# Mutating a nanobody against a bacterial gamma-glutamylcyclotransferase family protein

The nanobody covered a patch of loops and short helical stretches on a bacterial gamma-glutamylcyclotransferase family protein, a surface mixing polar residues with exposed phenylalanines. All structures and outcomes here came from prediction, and none from experiment.

Target: MPKVFVYGTLRKGESRSFLLTDCKFLGYAKAKGFLLYNVSSFPGMVPGEGEVIGEVYEIPESLLEKLDKVEDVPNLFRRELIEVVLEDGIGILAYVYLYNKKVDNKLLIPSGDWKDVSKF

Starting nanobody: QVQLQESGGGLVQPGGSLRLSCAASGSDISEMDNGWYRQPPGKQREWVATIEPDGNIHYADSVKGRFAISRDNAKNTVYLQMNDLKPEDTAVYYCNAGGGHLNSWGQGTQVTVSS

Predicted starting complex, target first:
């Protein structure tokens, strides 16, 4: 089954988390070599010298196809396979939705963690 | 941009009922995912229920059979009927309108379930 690394609105408690409610949670993870930006009311992950915090789920292929539509692939995001590191230090390959538009350098999320912006 | 305002929270005894409302303005929410989320004291926000534009409805396991989400498109309003309330349902309840690049939150309404 495909694995997906989610870092924004698909994370637990975020506005799209309902899409993953029946999926197996594999754990929290970090993606090295990426930066996280606040885009508007959602984050965008792009290549760069940083680290992004997220969650890994095991999902059916049909849901991966739905997520491509939800993320407006290939216009707003692109789906790529990357290595992420679980909390136990194990590296795994997971799909991620990387942001395809220009980011505003002033809107960098220094922690790489969307929860620092989205919490109330 | 869509503006969201929750109402209907309050103090209720276990086994009681409340109906939360989320009035939207600025945009037609019927074309968005409309959801309810809650943040219990000292815990992270958790998902409760969502109604999609096509009317497809989803519930968290903890509320299935007790809560019912609905939407009145003419009033641009989303509701959460909460029945058989339990102390663990105590939280600030937030409504959300999301989809595509949009993601708007209300200010929240307190629900307290206590004897």
């Amino acid at each position: 089954m495909p694995k997906v690394f989610v870092y924004g609105t698909l994370r637990k408690g975020e506005s799209r988390s309902f899409l993953l409610t029946d999926c197996k949670f594999l754990g929290y993870a970090k993606a090295k070599g990426f930066l996280l930006y606040n885009v508007s009311s959602f984050p965008g992950m792009v290549p760069g010298e940083g680290e992004v915090i997220g969650e890994v789920y095991e999902i059916p292929e049909s849901l991966l196809e739905k997520l491509d539509k939800v993320e407006d692939v290939p216009n707003l995001f692109r789906r790529e396979l990357i290595e992420v590191v679980l909390e136990d230090g194990i590296g795994i390959l997971a799909y991620v939705y990387l942001y395809n538009k220009k980011v505003d350098n002033k809107l960098l999320i220094p922690s790489g963690d969307w929860k620092d912006v989205s919490k109330f | 941009q869509v503006q969201l305002q929750e109402s209907g929270g309050g103090l209720v005894q276990p086994g009681g009922s409340l109906r939360l409302s989320c009035a939207a303005s600025g945009s037609d929410i019927s074309e968005m995912d409309n959801g309810w989320y809650r943040q219990p004291p000292g815990k992270q926000r958790e998902w409760v229920a969502t109604i999609e534009p096509d009317g497809n409805i989803h519930y968290a396991d903890s509320v299935k059979g007790r809560f019912a989400i609905s939407r009145d498109n003419a009033k641009n309003t989303v509701y959460l009927q909460m029945n058989d309330l339990k102390p663990e349902d105590t939280a600030v309840y937030y409504c959300n309108a999301g989809g595509g690049h949009l993601n708007s939150w209300g200010q929240g309404t307190q629900v307290t379930v206590s004897s």

Numbering runs sequentially along each chain, without an antibody scheme. In the starting model, the binder's framework residues Tyr37, Arg45, Tyr94 and Trp105 covered the target's Gly13 to Ser15 and Phe120. The binder's Asp33, Trp47 and CDR2 surrounded target Phe18, while CDR3 reached target Ser15, Arg16, Ser41 and Phe42. Each mutant was made from, and compared with, the best design so far, called the parent.

## Serine in place of Thr50, aspartate in place of Asn96

Thr50 in CDR2 packed on target Phe18, and Asn96 in CDR3 on target Ser15. The prediction for this pair was that binding fell sharply. No reliable pose emerged. Losing a methyl group beside the ring or burying a charge could each have been responsible.

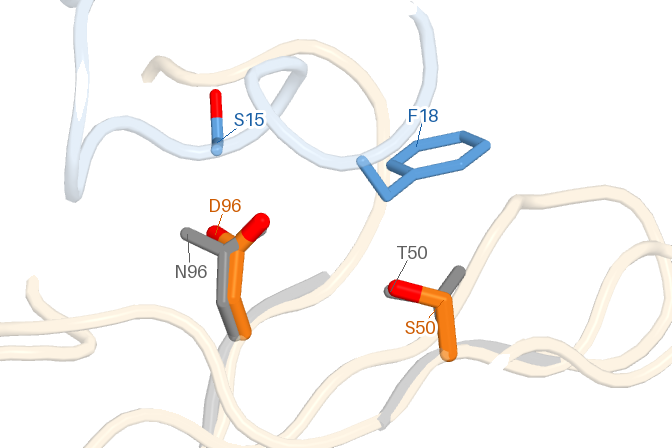
Ser50 and Asp96 overlaid on the parent's pose near target Ser15 and Phe18, with old side chains gray, new ones orange and target residues blue. These views use one predicted model apiece and draw its polar contacts as dashes; the description keeps to bonds found in a majority of the models.

## Tryptophan in place of Glu52

Glu52 in CDR2 lay against target Phe18 and formed a salt bridge with target Lys66. Relative to the parent, tryptophan greatly weakened the predicted association. The complex could not be modelled confidently, perhaps because the bulky, uncharged ring fitted poorly there.

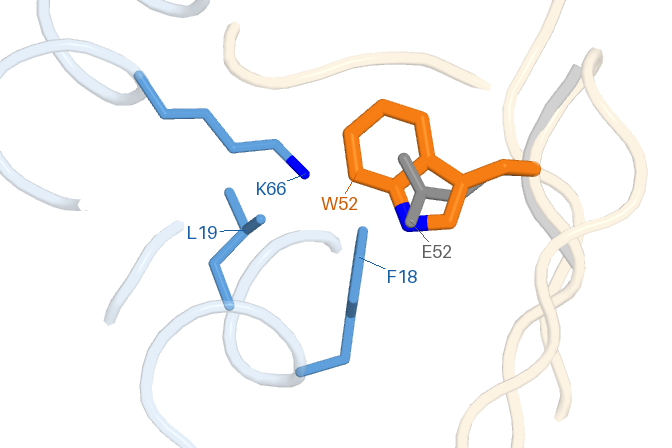
Trp52 overlaid on the parent's pose near target Phe18, Leu19 and Lys66.

## Aspartate in place of Glu52

This mutation shortened the side chain touching target Phe18 and Lys66 but kept its charge. The mutant's computed binding was weaker than the parent's. Asp52 made no lasting contact, and binder His58 also left Phe18. Charge without reach was apparently insufficient.

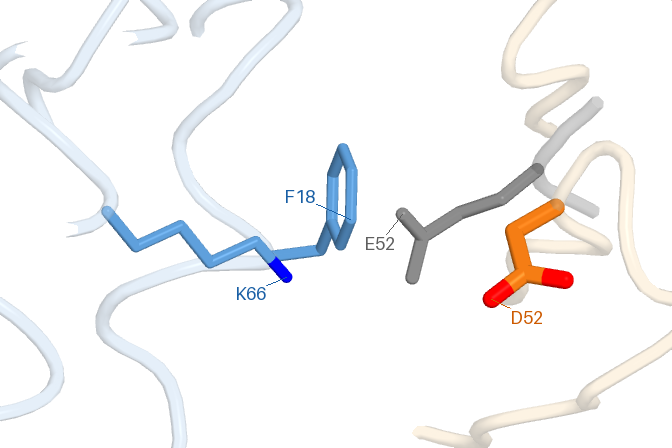
Asp52 with target Phe18 and Lys66.

## Phenylalanine in place of Gly100

The backbone of Gly100 in CDR3 hydrogen-bonded to target Arg16. With phenylalanine, predicted binding was flat. The ring rested on target Asp72 and binder Gly99 took over the Arg16 bond, but binder His101 left target Phe42. Gains and losses seemed to cancel.

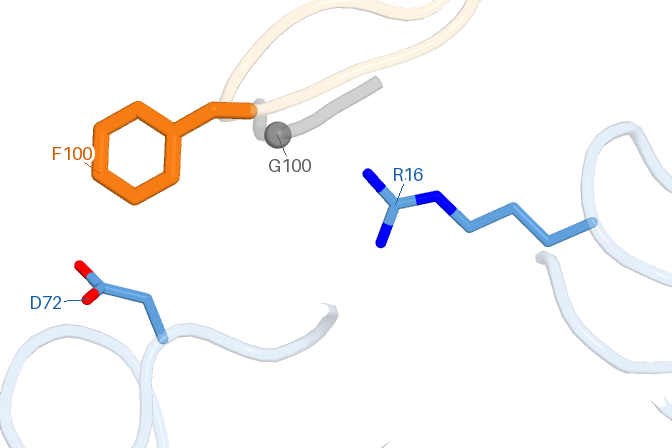
Phe100 with target Arg16 and Asp72.

## Glutamine in place of Gly99, asparagine in place of Gly100

Gly99 only grazed target Arg16, while Gly100 bonded to it. These mutations left the modelled association essentially unaltered. Both contacts persisted, the latter needing only backbone. Binder His101 gained a hydrogen bond to target Val70's backbone, while binder Asn103 lost one to target Ser41's.

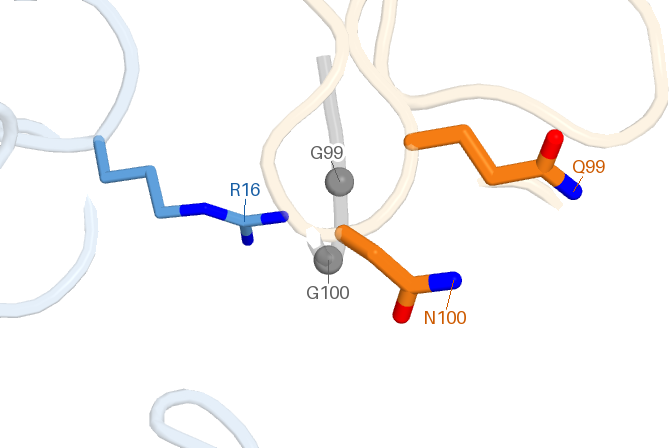
Gln99 and Asn100 with target Arg16.

## Leucine in place of Gly99

Here a hydrophobic side chain replaced the glycine skirting target Arg16. The mutant's expected binding was on par with the parent's. Leucine hardly reached Arg16 either, suggesting little to pack against. Binder His101 bonded to target Glu71, and binder Asn103 again lost its bond to target Ser41's backbone.

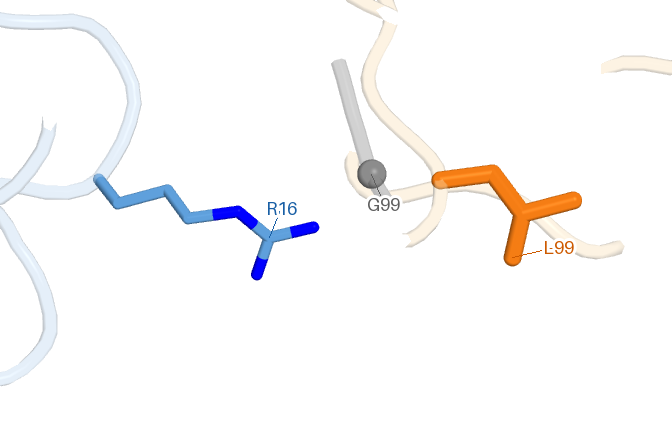
Leu99 with target Arg16.

## Valine in place of Gly98

Gly98 in CDR3 had no consistent target contact. For valine, the prediction was a large rise in binding, and this mutant became the parent. Val98 packed on target Ser15 and Arg16, although binder Gly100 lost its Arg16 bond and binder His101 left target Phe42. The compact, branched side chain probably filled a gap and may have stiffened the glycine-rich loop.

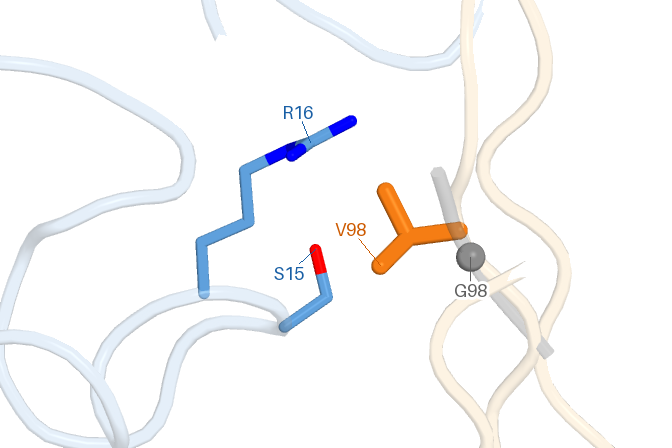
Val98 with target Ser15 and Arg16.

## Aspartate in place of Asn103

Asn103 in CDR3 hydrogen-bonded to target Ser15 and Ser41 and packed on the latter. Aspartate did not appreciably alter the predicted association. It kept only the Ser15 bond, but binder His101's backbone picked up Ser41, possibly compensating.

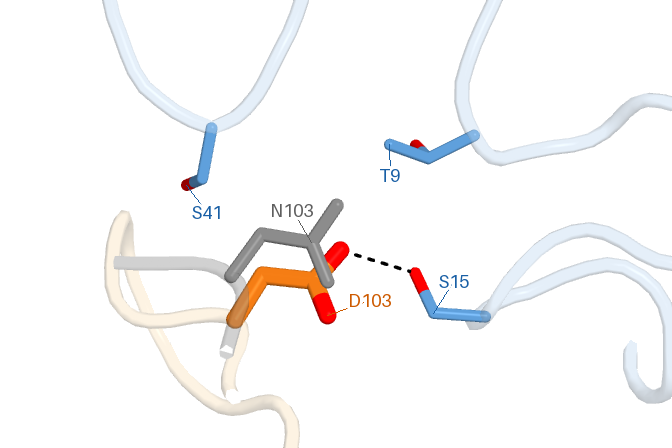
Asp103 with target Thr9, Ser15 and Ser41.

## Lysine in place of both His58 and His101

His58 in CDR2 packed on target Phe18, and His101 in CDR3 now lay on target Leu76. This mutant's computed binding was stronger than the parent's, so both lysines were carried forward. Lys58 merely brushed target Phe18 and Thr21, Lys101 kept the Leu76 contact, and binder Gly100 regained its bond to target Arg16. That bond may have helped, but neither lysine could be credited alone.

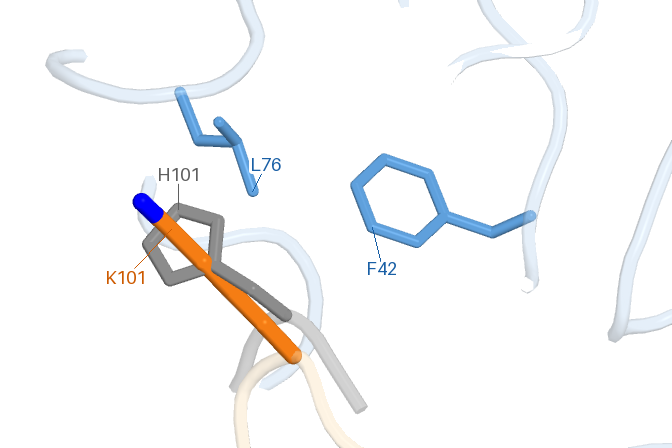
Lys101 with target Phe42 and Leu76.

## Aspartate in place of Gly100, histidine in place of Leu102

Gly100 bonded to target Arg16, while Leu102 in CDR3 grazed target Ser41. Predicted binding went down for this pair. Asp100 scarcely met Arg16, which instead bonded to binder Gly99's backbone and formed a salt bridge with binder Asp33. His102 stayed peripheral, and binder Lys101 left target Leu76. The loop may have settled less favorably, through either mutation.

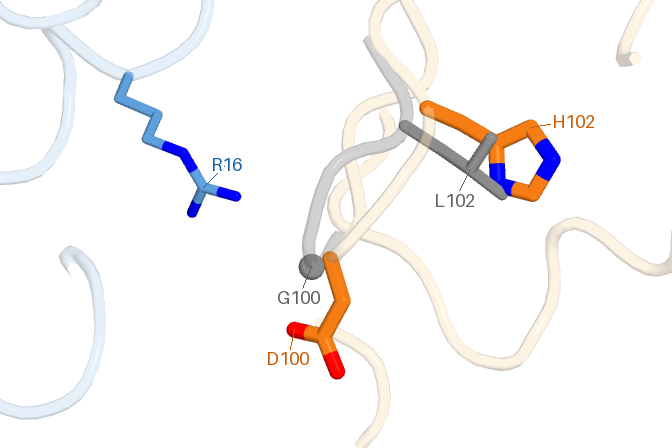
Asp100 and His102 with target Arg16.

## Leucine in place of Glu31

Glu31 in CDR1 made no persistent target contact. Leucine left the modelled association about where it was. It too stayed clear of the target, which probably made its chemistry unimportant.

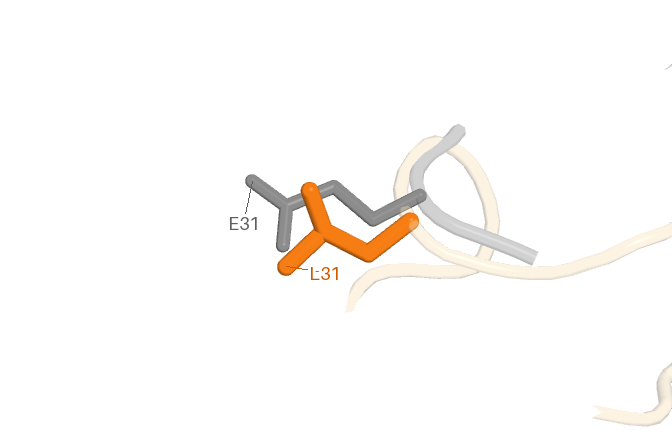
Leu31, with no target residue close enough to draw.

## Alanine in place of Leu102

Leu102 only skimmed target Ser41. The alanine mutant's expected binding matched the parent's. The same faint contact remained, so leucine's bulk evidently added little.

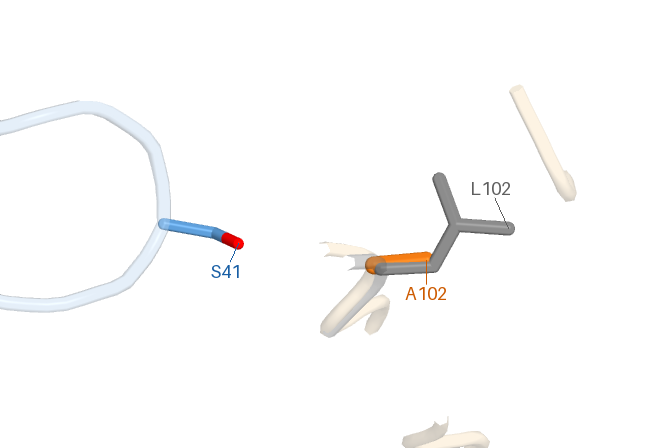
Ala102 with target Ser41.

## Leucine in place of Glu52

In this parent, Glu52 packed on target Phe18 without the earlier salt bridge. With leucine, predicted binding was down. Leu52 still lay on Phe18, so contacts did not explain the loss. Given the tryptophan and aspartate results, glutamate's length and charge may both have mattered.

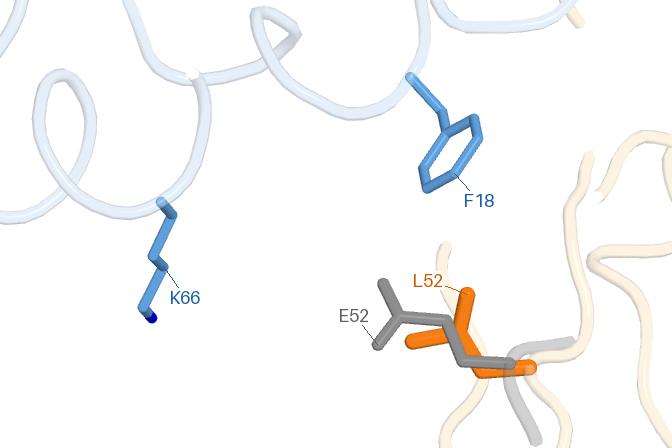
Leu52 with target Phe18 and Lys66.

## Valine in place of Asn34, aspartate in place of Asn103

Asn34 in CDR1 had no regular target contact, while Asn103 engaged target Ser15 and Ser41. Together the mutations made little difference to the computed association. Val34 remained uninvolved. Asp103 kept the Ser15 bond and Ser41 packing and added a salt bridge to target Arg16. Losing the Ser41 bonds and binder Lys101's contact with target Leu76 perhaps offset that.

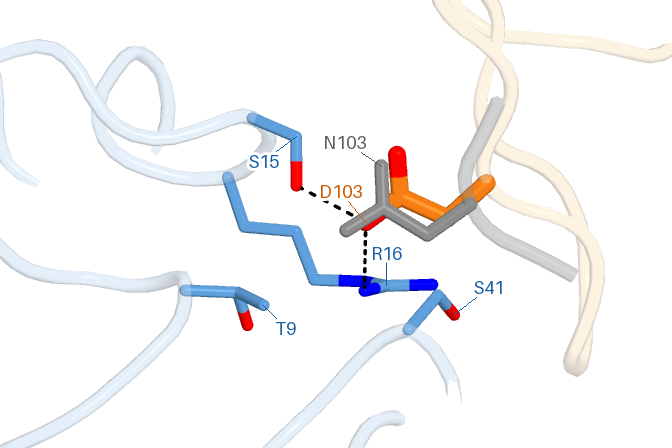
Asp103 with target Ser15, Arg16 and Ser41.

## Serine in place of Asp33, alanine in place of Leu102

Asp33 in CDR1 packed on target Phe18, and Leu102 brushed target Ser41. This mutant's predicted binding was level with the parent's. Both contacts survived, suggesting that a small polar residue sufficed at position 33 without a charge.

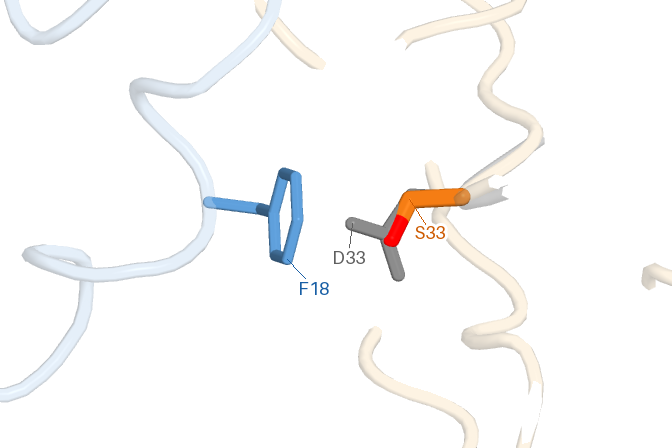
Ser33 with target Phe18.

## Tyrosine in place of Thr50, glycine in place of Lys101

Thr50 rested on target Phe18, and Lys101 on target Leu76. Predicted binding dropped steeply for this pair, and no dependable pose was found. Tyrosine may have crowded Phe18, or glycine may have loosened CDR3; the effects were not separated.

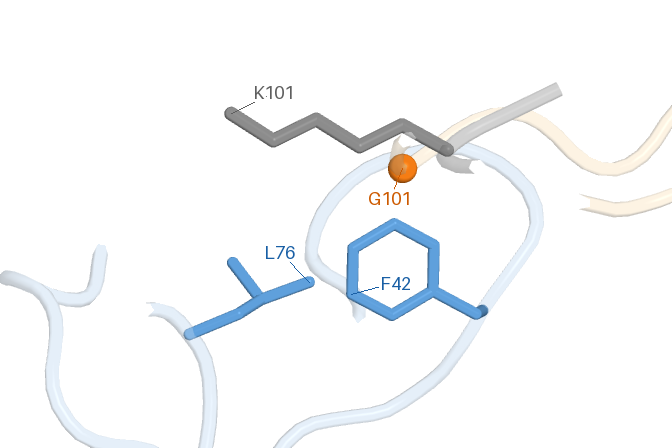
Gly101 with target Phe42 and Leu76.

## Leucine in place of Val98, threonine in place of Gly100

Val98 packed on target Ser15 and Arg16, and Gly100 bonded to Arg16. These mutations greatly weakened the modelled association. Leu98 kept both contacts, but binder Asn96 left Ser15, and the Arg16 bond passed from position 100 to binder Gly99. Either the longer leucine or the branched threonine could have displaced the loop.

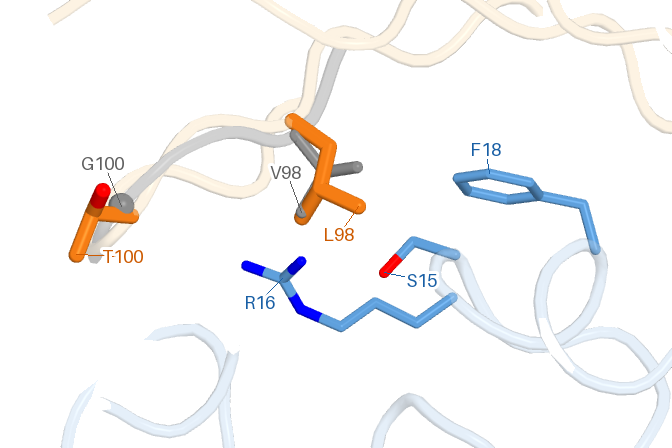
Leu98 and Thr100 with target Ser15, Arg16 and Phe18.

## Leucine in place of Asp33

Asp33 lay against target Phe18. The leucine mutant's computed binding was far weaker than the parent's. Leu33 still touched Phe18, but binder Asn96 lost target Ser15, and binder Val98 lost both Ser15 and Arg16. Since serine had been tolerated, hydrophobic bulk disturbing CDR3 was a likelier cause than lost charge.

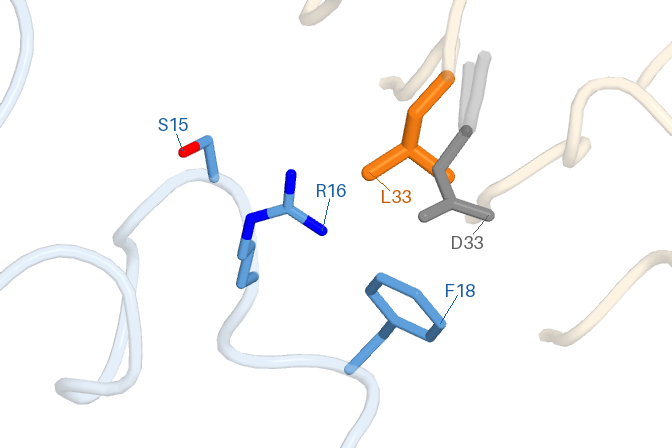
Leu33 with target Ser15, Arg16 and Phe18.

## What the predictions favored on this target

The best design carried valine in place of Gly98 and lysine in place of both His58 and His101. It had a confidently modelled interface and far stronger predicted binding than the starting nanobody.

Final nanobody: QVQLQESGGGLVQPGGSLRLSCAASGSDISEMDNGWYRQPPGKQREWVATIEPDGNIKYADSVKGRFAISRDNAKNTVYLQMNDLKPEDTAVYYCNAVGGKLNSWGQGTQVTVSS

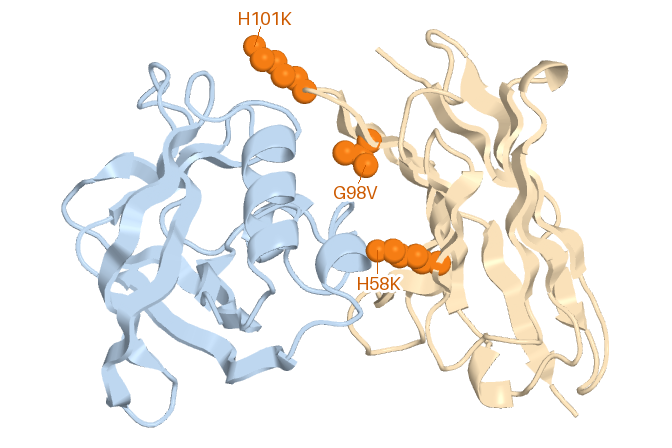
The final complex, with the target pale blue, the binder pale orange and side chains differing from the start as orange spheres.

The models retained a framework core that was never mutated. Binder Tyr37 hydrogen-bonded to the backbone of target Glu14 and Ser15, and binder Arg45 formed a salt bridge with Glu14. The binder's aromatic Tyr94 and Trp105 covered target Phe120, and its Trp47 covered target Phe18 and Thr21.

In CDR3, the predictions favored compact valine at 98 against target Ser15 and Arg16, and asparagine or aspartate at 103 to bond with Ser15. Lysine at 101, on target Leu76, was favored in combination with binder Lys58. Binder positions 31 and 99 tolerated change without gain, as did 102 with alanine.

Around target Phe18, the predictions favored a small polar residue at binder position 33 and glutamate at 52. They also supported keeping binder Thr50 and Asn96, though these were only changed in pairs. The clearest things to avoid were added hydrophobic bulk beside Phe18, a shortened side chain at 52, and changes that pulled binder Asn96 and Val98 off target Ser15 and Arg16.